Designing a nanobody against the ribonuclease VapC

An arginine on a loop of the bacterial ribonuclease VapC marks the site considered here, with two more arginines close by and nonpolar helix residues alongside. The binder is a nanobody. Every structure is a prediction, and every effect comes from comparing computed interfaces rather than from measurement.

Target sequence: MRFIDTNVLLYAISRDRHEREKGRRANEILADRDLAVSVQVLQEFYVQATRSSRPDPISHEQAVGLVESFMRFPVAPITAELMLAAFATGRRFRVSYWDAAILEAARSLGCDVVLSEDLSTDENYAGVRVVNPFAAKE

Starting nanobody: EVQLVESGGGLVQPGGSLTLSCAASGFTDGPLAMAWYRQAPGKKRELVAYIIIEIYKKYMKSVKGRFTISRDNAKNSVYLQMNSLRAEDTAVYYCAASEGSDELSYWGQGTLVTVSS

This is the structural model for those sequences.
């Protein structure tokens, strides 16, 4: 089961021509059913997708509909236990709290892979590996 | 320059099935949202099904469970699988699309579906 970071969801709805290949790739990823997200990812998606400063914002109704549809995947909740784990992970690996929360959300759902453009690729965070699905490899 | 072309309409018996297709062309990056509407004679055009990317799907109450919307982004195409057709489903079916707002700004010319014995 692969955990999806917010950028993958945003690329899937992007109509920026410079993001067309990443959008195609994101939609291919989202066709898989063996995926997971967290409440944090869904919250970030809603805010970024509807932000008026975005060149192609979607409506509140479209964003809520998409969020509800993404909830067909396992969704890691924001809990006190997750927060405490993220404090420890952030200190251990010297990553931001928000990145640590993504890693711990993935771990809490039993994901061994996080698909993310922004986290360091090929890093192993105590059994959770970060893969950039948009990077050319070899 | 944007064109939406529907196909797959026809005559079918009650309980039968049809698949409608709509090919979109002229979009630079493809449409964000696509939809099927229908209009029976003397009635207002009504939303049948609505899709954003291949993920979010919404249906009018009377077709939920019988109709399935899907799309193929590589072909810029949207489909409506209509099963368990009823006489009340008789209408002209229109494909519609949006580039980036709630407004469905682009419309096809329609394809007729007739459900009759």
């Amino acid at each position: 089961m692969r955990f999806i970071d917010t950028n993958v969801l945003l690329y899937a709805i992007s109509r920026d021509r410079h993001e067309r290949e990443k959008g195609r790739r994101a939609n291919e990823i989202l066709a898989d059913r063996d995926l997971a997200v967290s409440v944090q990812v869904l919250q970030e998606f809603y805010v970024q997708a509807t932000r008026s400063s975005r060149p192609d914002p979607i409506s509140h109704e479209q964003a809520v509909g998409l969020v509800e549809s993404f909830m067909r995947f396992p969704v890691a909740p924001i809990t006190a236990e997750l927060m405490l784990a993220a404090f420890a992970t952030g200190r251990r690996f010297r990553v931001s709290y928000w990145d640590a929360a993504i890693l711990e959300a993935a771990r809490s759902l039993g994901c061994d892979v996080v698909l993310s453009e922004d986290l360091s690729t090929d890093e192993n965070y105590a059994g959770v590996r970060v893969v950039n699905p948009f990077a050319a490899k070899e | 320059e944007v064109q939406l072309v529907e196909s797959g309409g026809g005559l079918v018996q009650p309980g039968g099935s049809l698949t409608l297709s709509c090919a979109a062309s002229g979009f630079t990056d493809g449409p964000l949202a696509m939809a099927w509407y229908r209009q029976a004679p003397g009635k207002k055009r009504e939303l049948v099904a609505y899709i954003i990317i291949e993920i979010y799907k919404k249906y009018m109450k009377s077709v939920k469970g019988r109709f399935t919307i899907s799309r193929d982004n590589a072909k810029n195409s949207v489909y409506l699988q209509m099963n368990s057709l009823r006489a009340e489903d008789t209408a002209v079916y229109y494909c519609a699309a949006s580039e980036g707002s709630d407004e469905l700004s682009y419309w096809g010319q329609g394809t007729l579906v007739t459900v009759s014995s």

Numbering runs sequentially along each chain, without an antibody scheme. At the start, the binder's CDR1 loop faces that arginine, R15, and its neighbours R17 and R20. CDR2 lies against the target helix around L66, and CDR3 also reaches R15. Each design is made from the best so far, called the template, and compared with it.

What happens with D29F, when the binder's D29 in CDR1 lies against target R15 and R17 and forms a salt bridge with R20? The mutation is predicted to boost binding, and this design becomes the template. F29 rests on R15 and R20. Elsewhere, binder L32 gains contact with R15, while binder I55 loses target R72. An aromatic ring can lie against an arginine's flat guanidinium group, which may be worth more here than an exposed salt bridge.

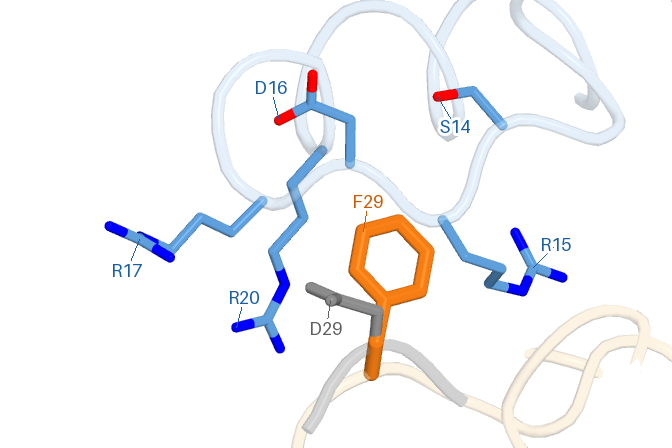
D29F is shown near target R15, R17 and R20, with the old side chain gray, the new one orange and target residues blue. Dashes in these pictures mark polar contacts in a single prediction; only those that persist from model to model count as bonds in the text.

How does T28Q/S101I fare? In CDR1, the backbone of T28 hydrogen-bonds to target R20. In CDR3, S101 bonds through its backbone to target D56, also bonds to the backbone of P57, and touches I58. The design ranks far worse, with no reliable placement on the target. Isoleucine may fit poorly where a small polar serine sat, but the effects of the two mutations cannot be separated.

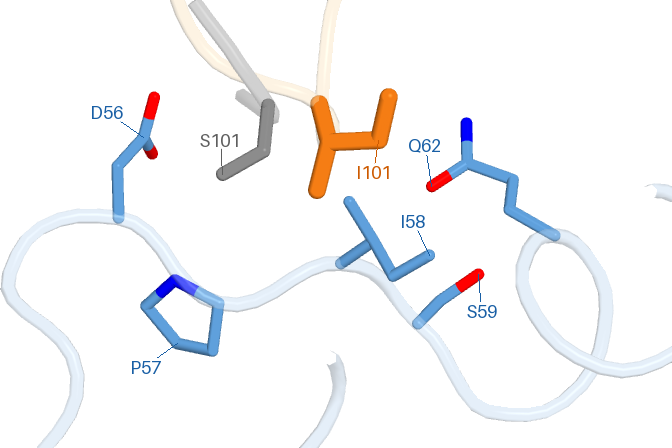
S101I is shown beside target D56, P57 and I58.

What does Y50F/I52W do in CDR2, where Y50 hydrogen-bonds to target Q62 and I52 sits against Q62 and L66? The design is predicted to bind far worse, and its position is too uncertain to read contacts from. Phenylalanine lacks the bonding hydroxyl, and tryptophan is much bulkier than isoleucine, so either could be responsible.

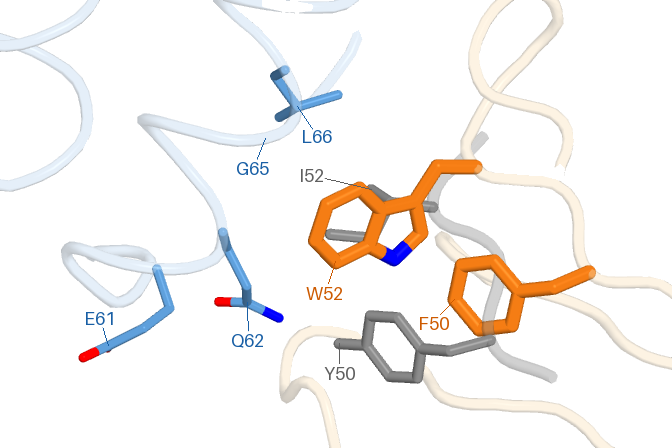
Y50F/I52W is shown with target E61, Q62, G65 and L66.

What follows from Y56D, which replaces a CDR2 ring lying on target G65 and L66? It is predicted to diminish binding greatly, and no dependable complex emerges. Glycine leaves a flat patch on a helix that a ring can cover, and a short, charged aspartate is probably a poor substitute.

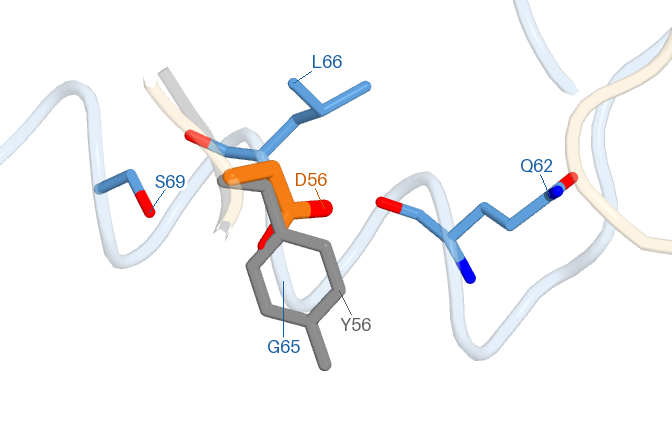
Y56D is laid onto the earlier design's pose, near target G65, L66 and S69.

How about G30Y, at a CDR1 glycine whose backbone hydrogen-bonds to target R15? The design ranks about the same, so the template keeps glycine. Y30 preserves the backbone bond and adds a hydrogen bond to target N27, but binder L32 loses contact with R15. There seems to be room for a ring, with gain and loss perhaps cancelling.

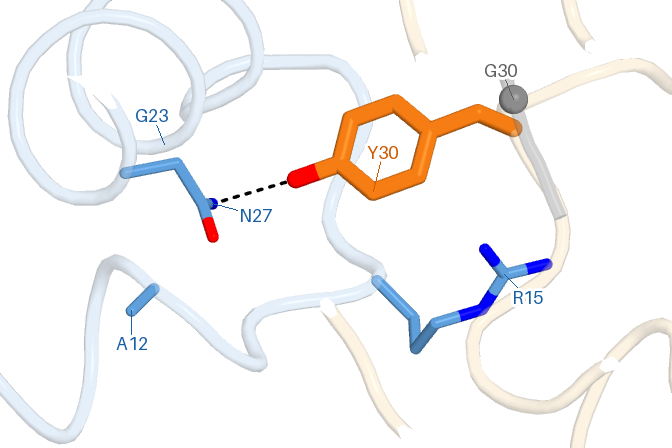
G30Y is shown among target A12, R15, G23 and N27.

What comes of F29D/Y56F, with binder F29 resting on target R15 and R20, and binder Y56 on G65 and L66? The design is predicted to bind worse. D29 recovers its R20 salt bridge, touches R15 and R17, and bonds through its backbone to R15, while F56 touches only G65. Undoing D29F probably accounts for some of the decline, despite the added polar contacts. The cost of removing the Y56 hydroxyl remains unclear.

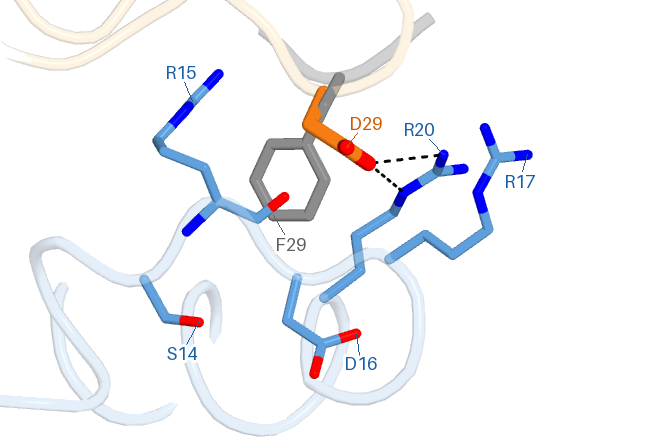
F29D is shown beside target R15, R17 and R20.

Where does Y50F/I52S rank, given that binder Y50 bonds to target Q62 and binder I52 contacts Q62 and L66? It ranks far worse, and the nanobody cannot be placed with confidence. Serine would give up nonpolar contact with L66. However, this design shares Y50F with the earlier tryptophan design, so the missing hydroxyl could underlie both results.

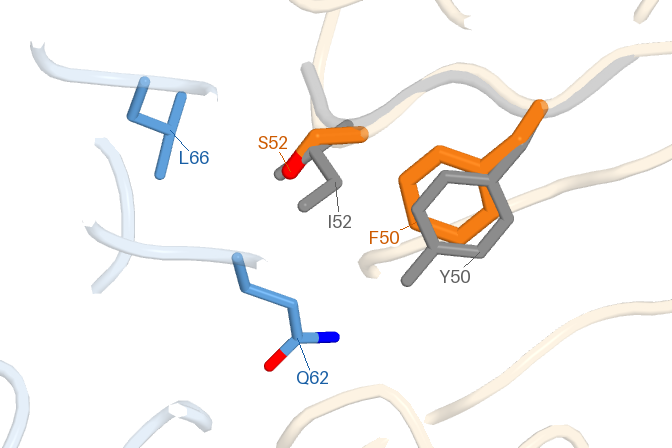
Y50F/I52S is laid onto the earlier design's pose, beside target Q62 and L66.

What is the effect of Y56S, at the binder tyrosine covering target G65 and L66? The design is predicted to bind far worse and yields no trustworthy arrangement. Serine is uncharged and still has a hydroxyl, so the problem it shares with aspartate is probably the loss of the ring. In keeping with that, the design carrying F56 still settles on the target.

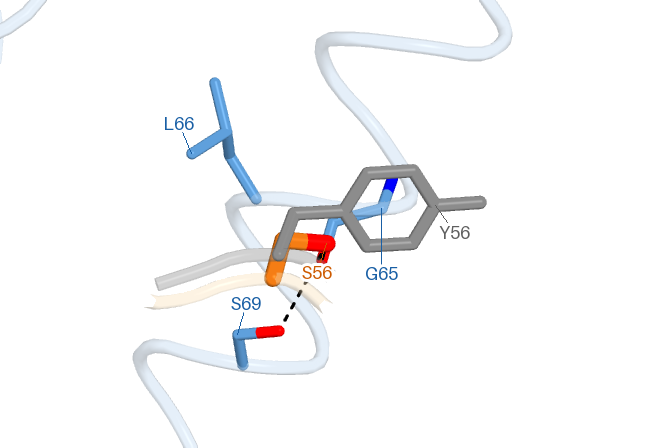
Y56S is shown with target G65, L66 and S69.

How does F29L compare, exchanging the binder ring on target R15 and R20 for a branched side chain? It ranks worse. L29 touches R15, R17 and R20, so reaching more residues does not ensure a better interface. Since leucine is also nonpolar, the arginines appear to favor a flat aromatic face in particular.

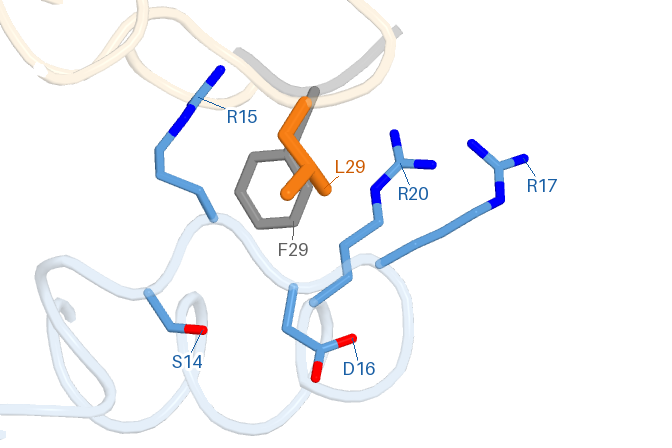
F29L is shown near target R15, R17 and R20.

What does S101D do to a CDR3 position that bonds with target D56 and P57 and leans on I58? It is predicted to diminish binding. D101 loses those contacts and only grazes target Q62, and binder L32 parts from R15. Repulsion from the target's D56 is a plausible cause, though this spot may simply suit a side chain as small as serine.

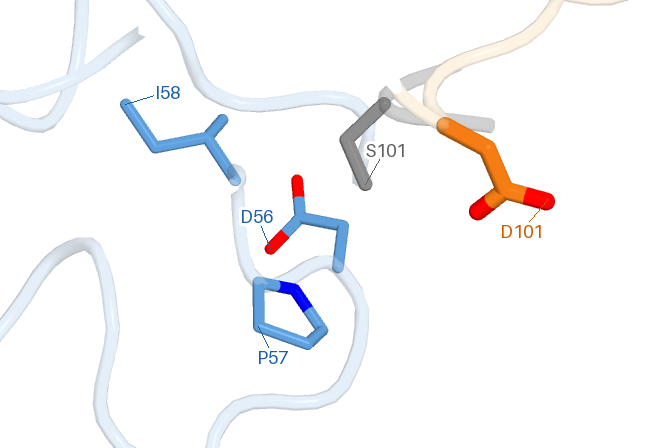
S101D is shown beside target D56, P57 and I58.

What happens with F29Y/E54H, where binder F29 lies on target R15 and R20, and E54 in CDR2 has no consistent partner? The design ranks better and becomes the template. Y29 spans target R15, D16, R17 and R20. H54 meets target N27 and L30 and hydrogen-bonds to the L30 backbone. Binder R71 also comes near the similarly charged R15. Both the wider loop coverage and the new helix contact may help, and neither mutation can be credited alone.

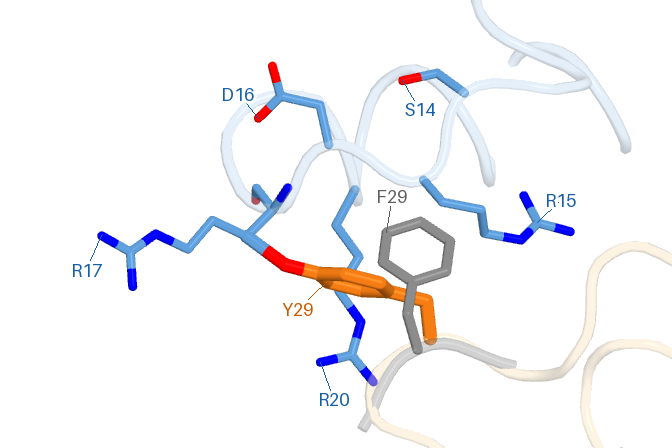
F29Y is shown with target R15, D16, R17 and R20.

How does Y29W fare, enlarging the binder ring that spans target R15, D16, R17 and R20? Predicted binding is essentially unchanged, and tyrosine stays. W29 keeps R15 and R20 but trades D16 and R17 for target G23. The position seems to accept different aromatic shapes, with no clear reward for extra size.

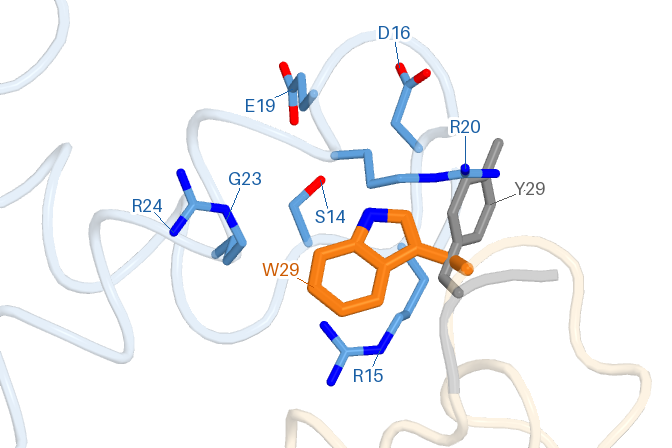
Y29W is shown among target R15, D16, R20 and G23.

What about L32F, at a CDR1 leucine nestled against target I13 and R15? The design is predicted to bind worse. F32 keeps both contacts and reaches target I58, and binder R71 is no longer close to R15. However, binder Y29 loses D16, and binder G30 loses its backbone bond to R15. The larger side chain may push the rest of CDR1 out of position.

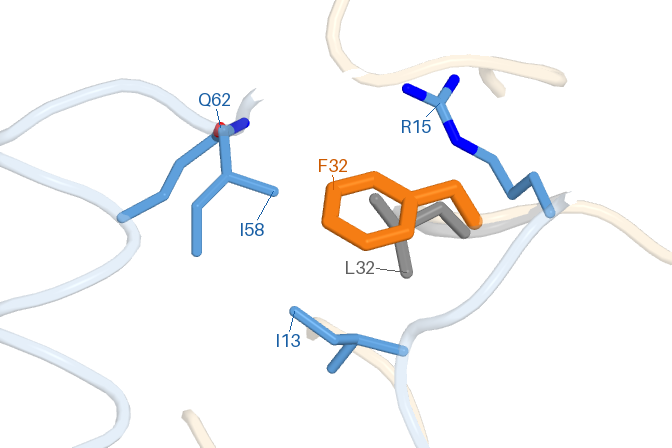
L32F is shown with target I13, R15, I58 and Q62.

What does I52L change, reshaping the binder side chain on target Q62 and L66 without altering its size? It is predicted to boost binding and joins the template. L52 touches the same residues. Elsewhere, binder H54 gains a hydrogen bond to the backbone of target A31, the backbone of binder E99 bonds to R15, and binder R71 moves clear of R15. The binder also loses the T28 bond to R20 and the Y29 contact with D16. Leucine may let the loops settle better, but its own contacts do not explain the gain.

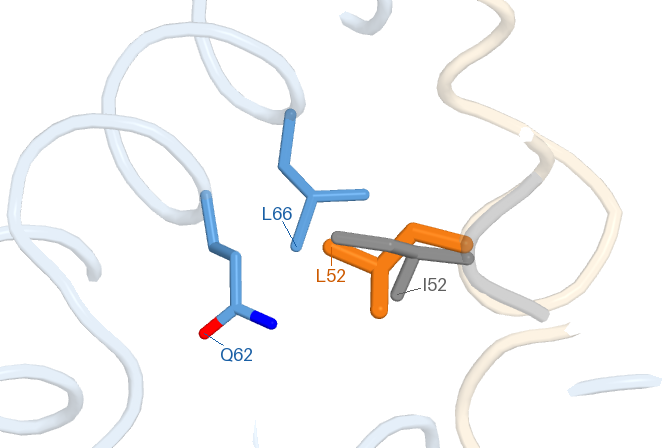
I52L is shown beside target Q62 and L66.

Where does I55W/E99W rank, when I55 in CDR2 rests on target L66 and F70, and E99 in CDR3 bonds through its backbone to R15? It ranks far worse, with no credible binding geometry. Tryptophan may be too large for the nonpolar patch, or it may disturb CDR3, and the pair does not reveal which.

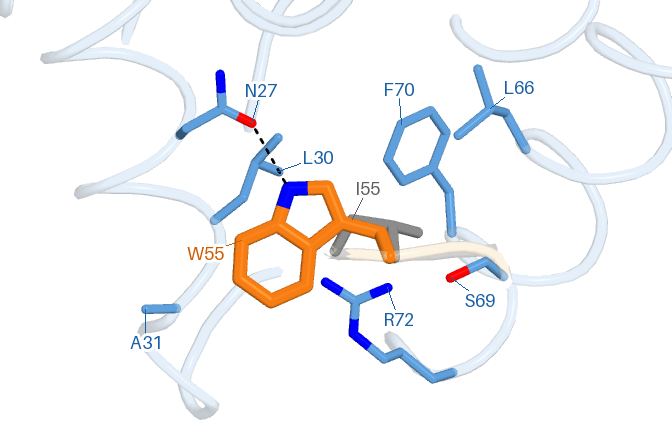
I55W is shown among target L30, L66, S69 and F70.

What follows from G100E, at a CDR3 glycine that only brushes target R15 and D56? It is predicted to diminish binding. E100 remains just as marginal and forms no salt bridge with R15. Binder T28 and Y29 gain hydrogen bonds and binder D102 meets target Q62, but Y29 leaves R17, and the backbones of binder P31 and S101 lose their bonds to R15 and D56, respectively. Glycine may permit a loop shape that supports its neighbours.

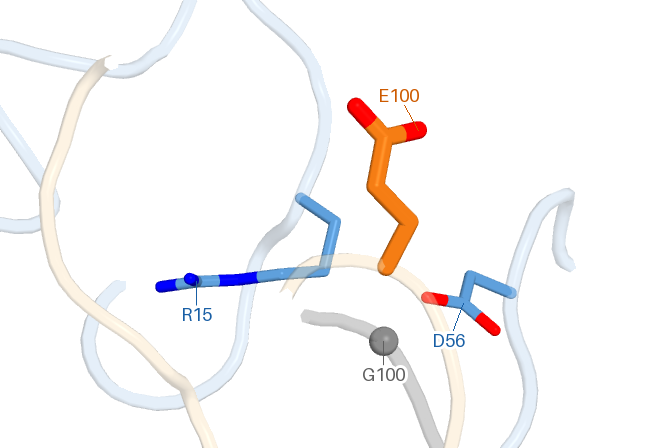
G100E is shown with target R15 and D56.

How does G30Y/I53T compare, with the backbone of binder G30 bonded to target R15, and I53 in CDR2 set against A12, I13 and L66? The design is predicted to bind far worse, and its placement is unresolved. G30Y alone makes little difference on an earlier template, so suspicion falls on the smaller, polar threonine in a nonpolar spot. Still, Y30 might now compete with binder H54 for target N27.

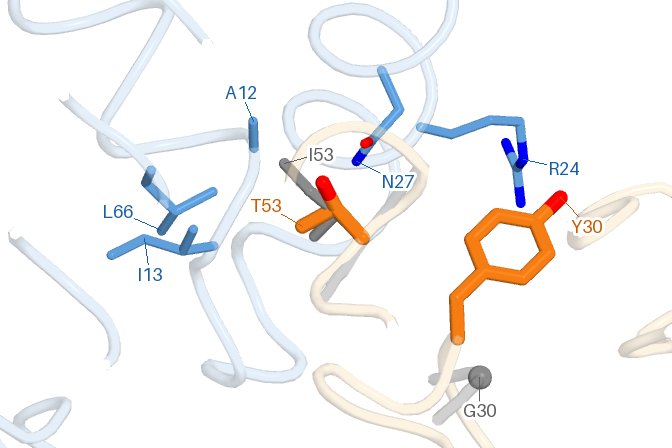
G30Y/I53T is shown near target A12, I13, N27 and L66.

The best design overall carries D29Y/I52L/E54H. It ranks far better than the starting nanobody, and its predicted interface is moderately confident.

Final sequence: EVQLVESGGGLVQPGGSLTLSCAASGFTYGPLAMAWYRQAPGKKRELVAYILIHIYKKYMKSVKGRFTISRDNAKNSVYLQMNSLRAEDTAVYYCAASEGSDELSYWGQGTLVTVSS

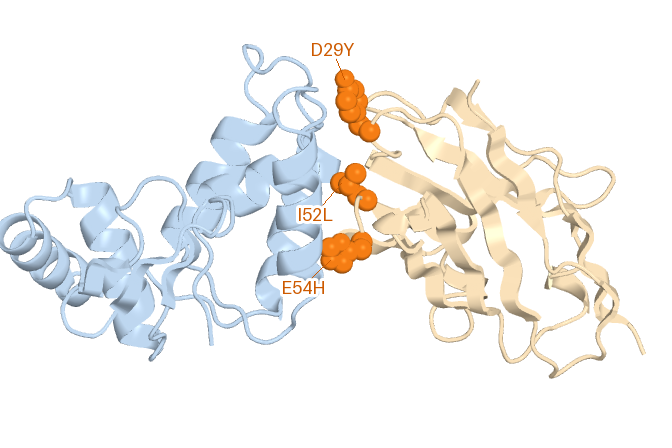
The whole final complex is shown with the target pale blue, the binder pale orange and the side chains of D29Y/I52L/E54H as orange spheres.

Against the target's arginines, the predictions favor an aromatic ring at binder position 29 over aspartate or leucine. Target R15 is held by the backbones of binder G30, P31 and E99 and by the side chain of L32, where leucine does better than phenylalanine. In CDR3, the small G100 and S101 are favored beside the target's D56, and acidic replacements are best avoided.

Around target L66, the predictions favor medium-sized nonpolar side chains at binder positions 52, 53 and 55, with leucine preferred to isoleucine at 52, and a ring at 56 to cover G65. The best design borders this patch with polar contacts, from binder Y50 to target Q62, K58 to E61, and H54 to the backbone of L30 and A31. Small polar residues at 56 should be avoided. Designs with tryptophan at 52 or 55, or a small polar residue at 52 or 53, also rank far worse, although that evidence comes only from paired mutations.